Student: The target is a bacterial globin domain-containing protein.

Target sequence: MTLNTSVLKDTWRRANDENGGTRSLGLAFYKRLFEKYPGVKPLFSTPPEDQHKKLVASIGSIVAAVENQDRLVPYLQAMAIRHLRYKTENDHYAAVAENLVAVLGEHLSAEGDWTDEMKETWQSALKIVCDVMIEAASSPEKYAGSIESAGYQKDGFRKGDPRPWELDEAVKP

Starting minibinder: SKKEKRRKDKEEAERLFLRFLGLNNRLRQAEKAGDDKAAAALVEELMALREKVAANPVIKDVLLDDVEDVISRALAR

Predicted starting complex, target first:
């Protein structure tokens, strides 16, 4: 499957433009997320003021790297497995993806900037990202070695570290 | 303006992330090949990247710990 990466990069840039701004998009994201998916709220440890900036920066980084999947995939796998320390569930990844597409559409559609092609492109890209992350989270022992081999050691991938999937109690994020 | 600075910081943050992924990949390849000279040069590039990441308010909290971890791994080898 070939993603239209120029659509992703262009719509992301416009949604984070001065009119929609990183702070505005991120705040809208968290507002809708907590209204629509209240069950995810315990996974977010800090007020939205700081968390929305990290989320937007993370999404921007993933979008920028989407053409480099061989390098991006181990990074995403490591991230998903580390999130098991927070007892993140597969439904939480799907909720975040649905919420992002909806908020992007709200931000861009006011001036006719949101087409079916743009929506489908984002849905396809986020499905790829979520499928990678969900697979890693569902089978962490399968990927721990390759993640370590790719050079990602922190937070449960060093020899001797407690494994994120073996913790008895959730670690606060 | 504040808006223009934020935009430039976001664009730089994306470049820094891409650069990190590329440098780590090249470093792993040099390490697996036993090419100590190439690995040392790549660690120097990662140290320069670390400074740029630390100075960027958009990407610092996302990426700095990852960059530090890779450098620490490489120096311990």
């Amino acid at each position: 499957m070939t993603l239209n990466t120029s659509v992703l990069k262009d719509t992301w840039r416009r949604a984070n433009d001065e009119n929609g701004g990183t702070r505005s998009l991120g705040l809208a994201f968290y507002k809708r997320l907590f209204e629509k998916y209240p069950g995810v709220k315990p996974l977010f440890s800090t007020p939205p003021e700081d968390q929305h900036k990290k989320l937007v920066a993370s999404i921007g980084s993933i979008v920028a790297a989407v053409e480099n999947q061989d390098r991006l995939v181990p990074y995403l796998q490591a991230m998903a497995i580390r999130h098991l320390r927070y007892k993140t569930e597969n439904d939480h990844y799907a909720a975040v993806a649905e919420n992002l597409v909806a908020v992007l559409g709200e931000h861009l559609s006011a001036e006719g900037d949101w087409t079916d092609e743009m929506k489908e492109t984002w849905q396809s890209a986020l499905k790829i990202v979520c499928d990678v992350m969900i697979e890693a989270a569902s089978s962490p022992e399968k990927y721990a070695g390759s993640i370590e081999s790719a050079g990602y050691q922190k937070d449960g991938f060093r020899k001797g570290d407690p494994r994120p999937w073996e913790l008895d109690e959730a670690v606060k994020p | 303006s504040k808006k223009e600075k934020r935009r430039k910081d976001k664009e730089e943050a994306e470049r820094l992330f891409l650069r990190f992924l590329g440098l780590n990949n090249r470093l792993r390849q040099a390490e697996k090949a036993g090419d100590d000279k190439a690995a040392a040069a790549l660690v120097e590039e990662l140290m320069a990247l670390r400074e740029k990441v630390a100075a960027n308010p958009v990407i610092k909290d996302v990426l700095l710990d990852d960059v530090e971890d890779v450098i620490s791994r490489a120096l311990a080898r």

All structures and binding effects here are predictions, untested by experiment. What does R28V do to the binder?

Tutor: It is predicted to be strongly beneficial. In the binder's first helix, R28 hydrogen-bonds to the backbone of target S149 and lies against A150 and G151, whereas valine only grazes them. Elsewhere, binder N24, D65 and D66 settle against target Y152, R158 and Y75, respectively, while polar links to target S149 and K154 disappear. The shorter side chain may let the binder seat better. This mutant becomes the best design so far.

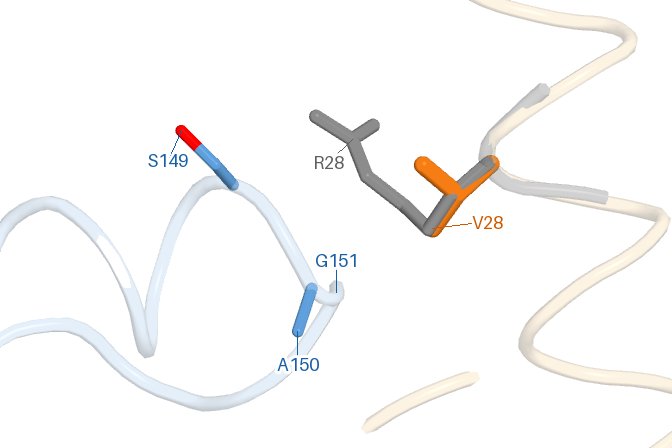
R28V beside target S149, A150 and G151, with the old side chain gray, the new one orange and target residues blue. In every panel, a dashed line is a polar contact in that particular model; only those that persist from model to model count as bonds in the text.

Student: With V28 in place, what about L18Q?

Tutor: This mutant is predicted to bind more weakly. L18, also in the first helix, rests against target A65, and glutamine trades that contact for a hydrogen bond to the backbone of target A64. Alanine offers a small nonpolar surface, so the new bond probably fails to repay the loss of hydrophobic contact. L18 stays.

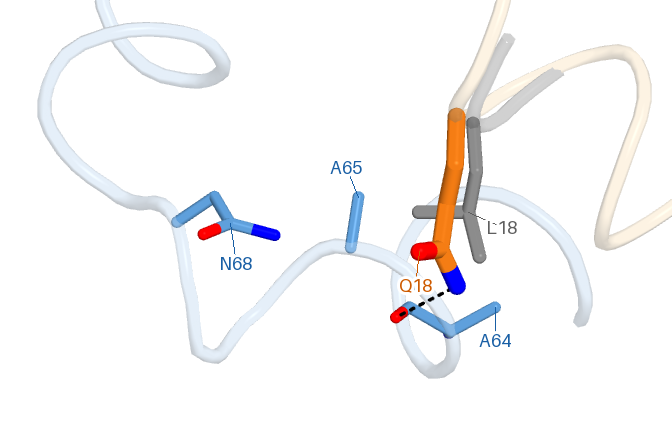
L18Q with target A64, A65 and N68.

Student: How does V62Q fare?

Tutor: It is predicted to be neutral. V62, in the binder's third helix, sits against target K54, A57 and S58, while glutamine hydrogen-bonds to the S58 backbone. Binder V58 picks up contact with target A57, and binder D65 loses its packing against target R158. The gains and losses seem to cancel, and valine is retained.

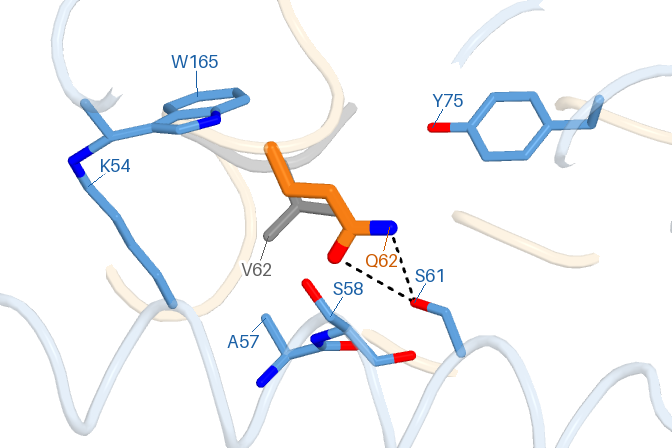
V62Q among target residues including K54, A57 and S58.

Student: What happens with N24F?

Tutor: The prediction is strongly deleterious. From the first helix, N24 hydrogen-bonds to target Y152 and the backbone of A150, and also nestles against Y152. With phenylalanine, the binder cannot be placed reliably, so its new contacts are unknown. The ring cannot make those hydrogen bonds and may be too bulky for the site. N24 is kept.

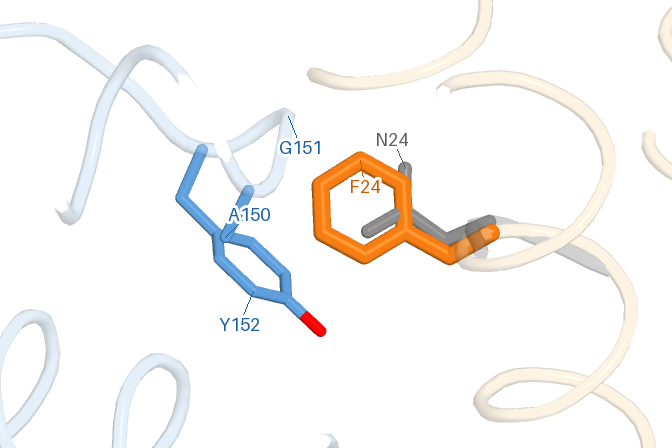
N24F overlaid on the earlier design's pose, with target A150, G151 and Y152.

Student: And K10Y?

Tutor: Binding is expected to be weaker. K10, in the first helix, only brushes target N16, whereas tyrosine lies against target T22 and V56. Binder D61 also gains contact with target K54. These added contacts do not explain the decline, and the mutation is dropped.

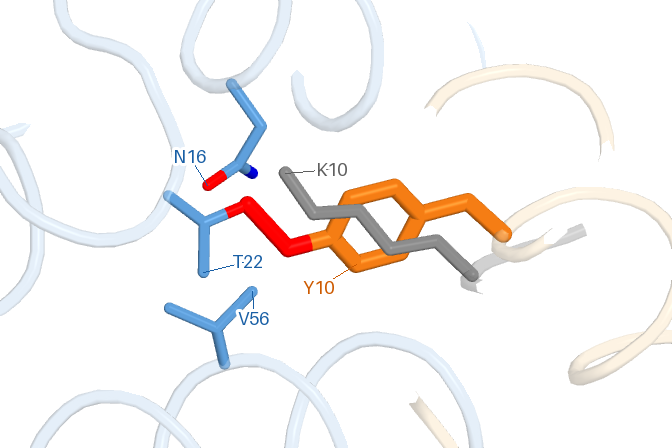
K10Y with target N16, T22 and V56.

Student: What does K32R do?

Tutor: It is predicted to make little difference. Farther along the first helix, K32 makes only glancing contact with target S149, and arginine reaches that residue's backbone with a hydrogen bond. Such a bond may be worth little if water can satisfy the same groups. The best design so far still carries only R28V.

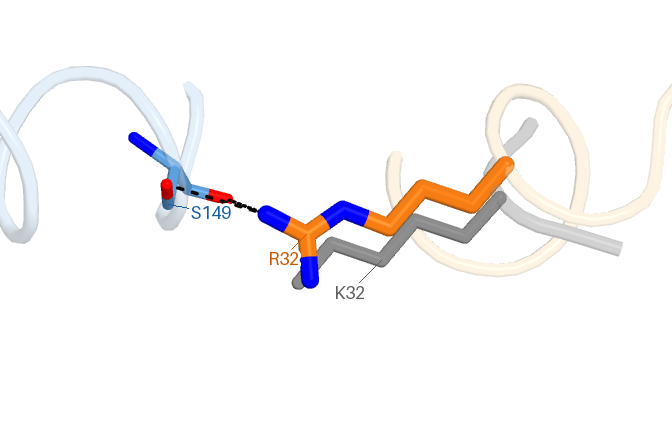
K32R beside target S149.

Student: What about the opposite exchange, R73K?

Tutor: That mutant is predicted to bind far more weakly. R73, in the third helix, leans on target G151 and hydrogen-bonds to its backbone. Lysine finds no lasting partner, and the binder adopts a different pose. Since both are positively charged, arginine's reach and its broad hydrogen-bonding tip probably matter more than charge alone. R73 remains.

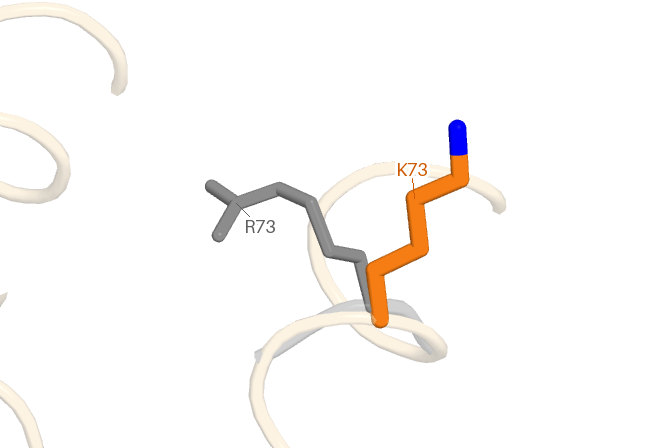
R73K with the earlier binder overlaid on the mutant's pose and no target residue near enough to draw.

Student: How does F17T turn out?

Tutor: It is predicted to be deleterious. The F17 ring extends from the first helix across target S61, A65, L72 and Y75, a largely nonpolar helical surface. Threonine keeps only S61, to which it adds a hydrogen bond. Losing the broad coverage of the ring likely costs more than that bond returns, so F17 is retained.

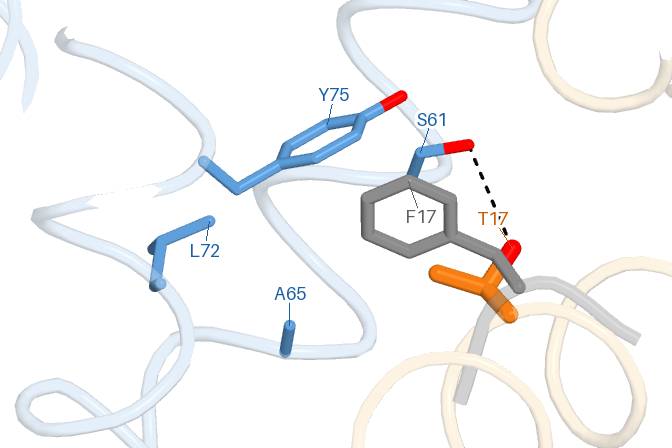
F17T with target S61, A65, L72 and Y75.

Student: Back at binder position 24, what about N24M?

Tutor: Much weaker binding is predicted. Methionine touches target G151 and Y152 but lacks asparagine's hydrogen bonds to A150 and Y152. The binder shifts, and target Y75 loses both its packing with binder F20 and L21 and its hydrogen bond with binder D66. A flexible nonpolar chain and a rigid ring both fare badly here, which suggests a need for a compact polar residue. Asparagine stays.

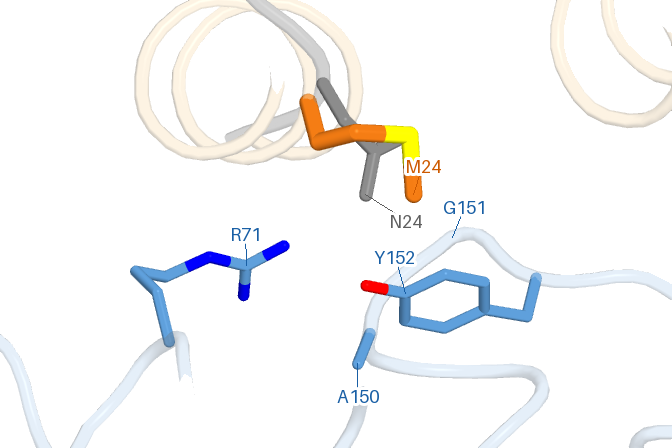
N24M with target R71, A150, G151 and Y152.

Student: What comes of L18F?

Tutor: It is predicted to be highly deleterious. Leucine's contact with target A65 is gone, and the binder takes another pose in which phenylalanine meets target L33, F44, H92 and V96. The ring may fit poorly in the original interface. Together with L18Q, this suggests that both shape and nonpolar character count here, and leucine is kept.

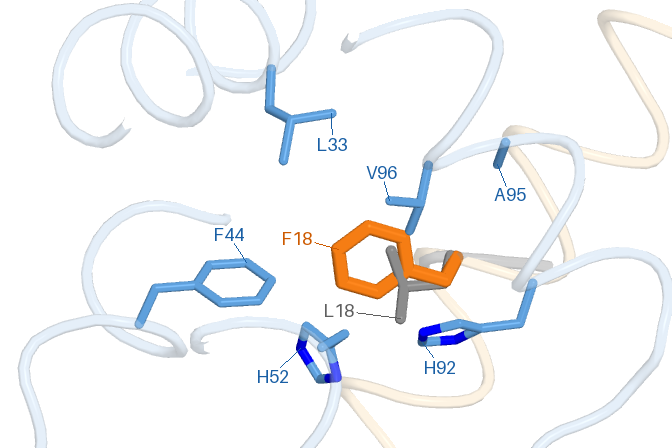
L18F with the earlier binder overlaid on the mutant's pose, near target residues including L33, F44, H92 and V96.

Student: And G22D?

Tutor: The predicted effect is neutral. G22, in the first helix, is just within reach of target R71. Aspartate could in principle pair with that arginine, but it forms no persistent contact with the target. The mutation is not carried forward.

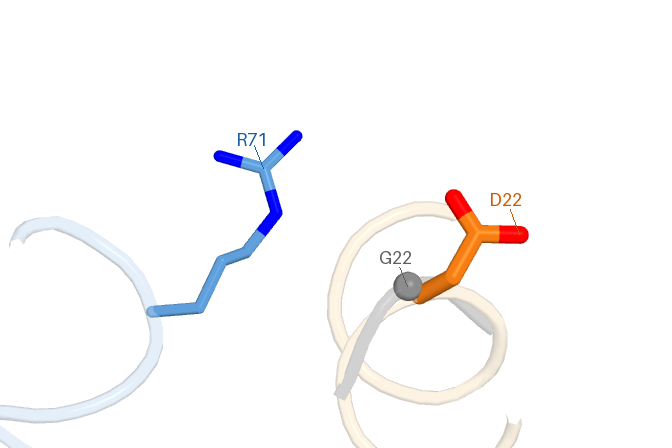
G22D with target R71.

Student: What is the effect of K10R?

Tutor: This mutant is predicted to bind more tightly. Where lysine only skims target N16, arginine hydrogen-bonds to the N16 backbone and forms a salt bridge with target E18. Binder V58 also gains contact with target A57. Arginine seems able to span the backbone and the acid together, which neither lysine nor tyrosine does here. The best design so far now carries K10R and R28V.

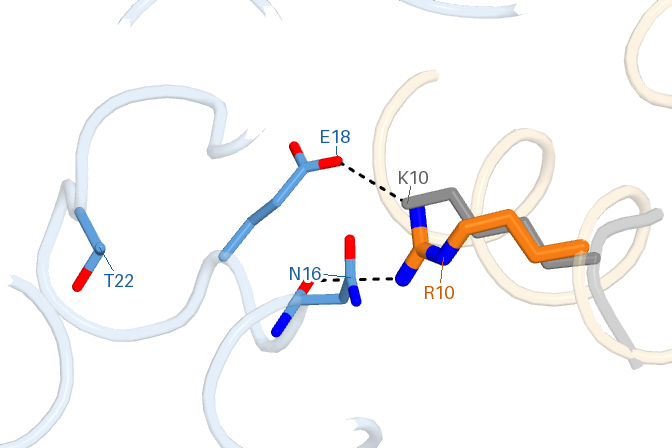
K10R with target N16, E18 and T22.

Student: On that background, what does D66Y do?

Tutor: It is predicted to weaken binding greatly. D66, in the third helix, rests against target Y75, hydrogen-bonds to it and forms salt bridges with target R82 and R158. Tyrosine instead meets target Y37, with the binder in a different pose. Replacing a small acid with a large neutral ring probably dismantles a network that holds the binder in place. D66 stays.

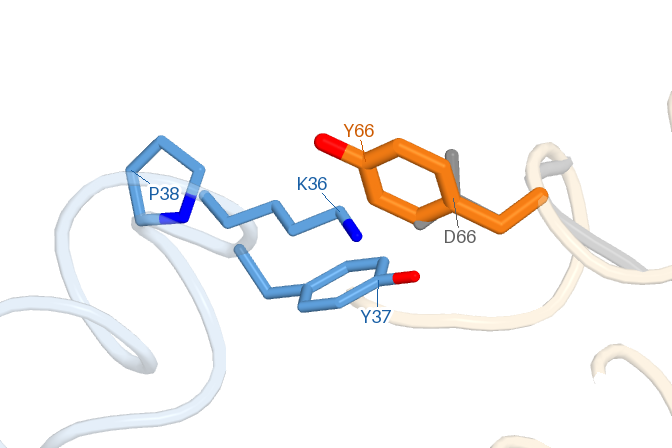
D66Y with the earlier binder overlaid on the mutant's pose, beside target K36, Y37 and P38.

Student: How about N25D?

Tutor: Predicted binding is about the same. N25, in the first helix, lies against target R71, and aspartate preserves that contact while adding a salt bridge. The cost of stripping water from the charges may offset their attraction. The design keeps N25.

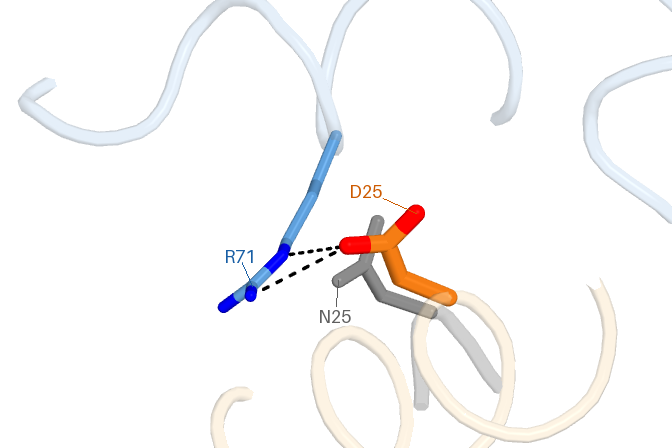
N25D beside target R71.

Student: What happens with D69T?

Tutor: It is predicted to be neutral as well. In the third helix, D69 forms a salt bridge with target R158. Threonine gives up the bridge but still touches R158, reaches target Q153 and hydrogen-bonds to the backbone of target K159. Nearby, binder D66 gains packing against R158 and loses its bridge to target R82. This looks like an even trade, and D69 is retained.

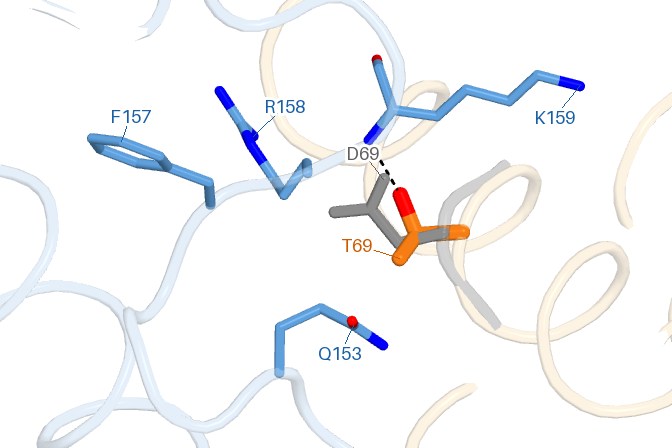
D69T with target Q153, F157, R158 and K159.

Student: And D66W?

Tutor: It is predicted to be severely deleterious. No reliable placement of the binder emerges, so tryptophan's contacts cannot be described. Like tyrosine, it is bulky and lacks the charge that pairs aspartate with target R82 and R158, beside Y75. Either feature could be responsible, and these mutants do not separate them. Aspartate remains.

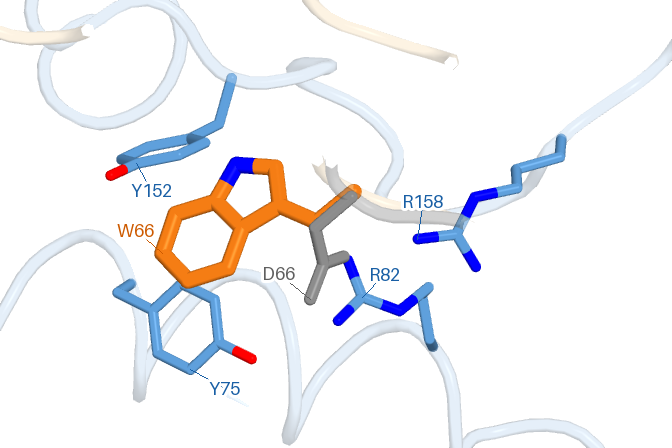
D66W overlaid on the earlier design's pose, with target Y75, R82, Y152 and R158.

Student: Which design is best overall?

Tutor: The one carrying K10R and R28V. It is predicted to bind far more tightly than the starting design, and its interface is modelled with confidence.

Final sequence: SKKEKRRKDREEAERLFLRFLGLNNRLVQAEKAGDDKAAAALVEELMALREKVAANPVIKDVLLDDVEDVISRALAR

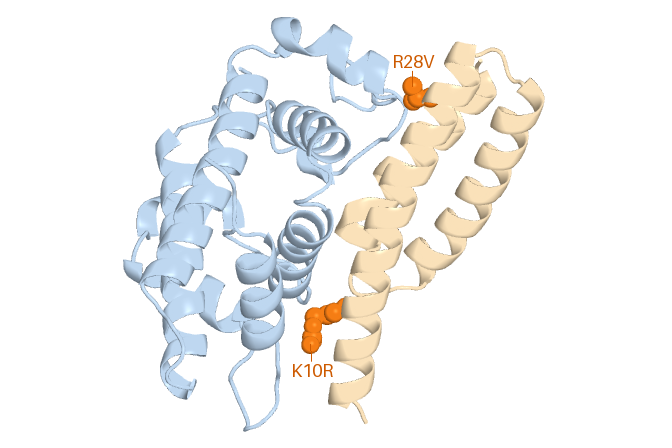
The final complex, with the target pale blue, the binder pale orange and the K10R and R28V side chains as orange spheres.

Student: What does this target want from a binder?

Tutor: The predictions favor a nonpolar patch surrounded by well-placed polar side chains. On the binder's first helix, F17, L18, F20 and L21 cover the target surface around A64, A65, L72, Y75 and Y152. The ring at binder position 17 is preferred to threonine, and leucine at 18 to glutamine or phenylalanine, while positions 20 and 21 are untested. On the same helix, the predictions favor arginine at 10 for target N16 and E18, asparagine at 24 for target A150 and Y152, and compact valine over arginine at 28.

On the third helix, they favor aspartate at 66 for target Y75, R82 and R158, and arginine at 73 for the backbone of target G151. Binder positions 22, 25, 32, 62 and 69 each tolerate the mutation tried, and a new hydrogen bond or salt bridge among them brings no clear predicted gain. The changes to avoid most are aromatic rings at binder positions 18, 24 and 66, methionine at 24 and lysine at 73, followed by tyrosine at 10 and polar replacements at 17 and 18.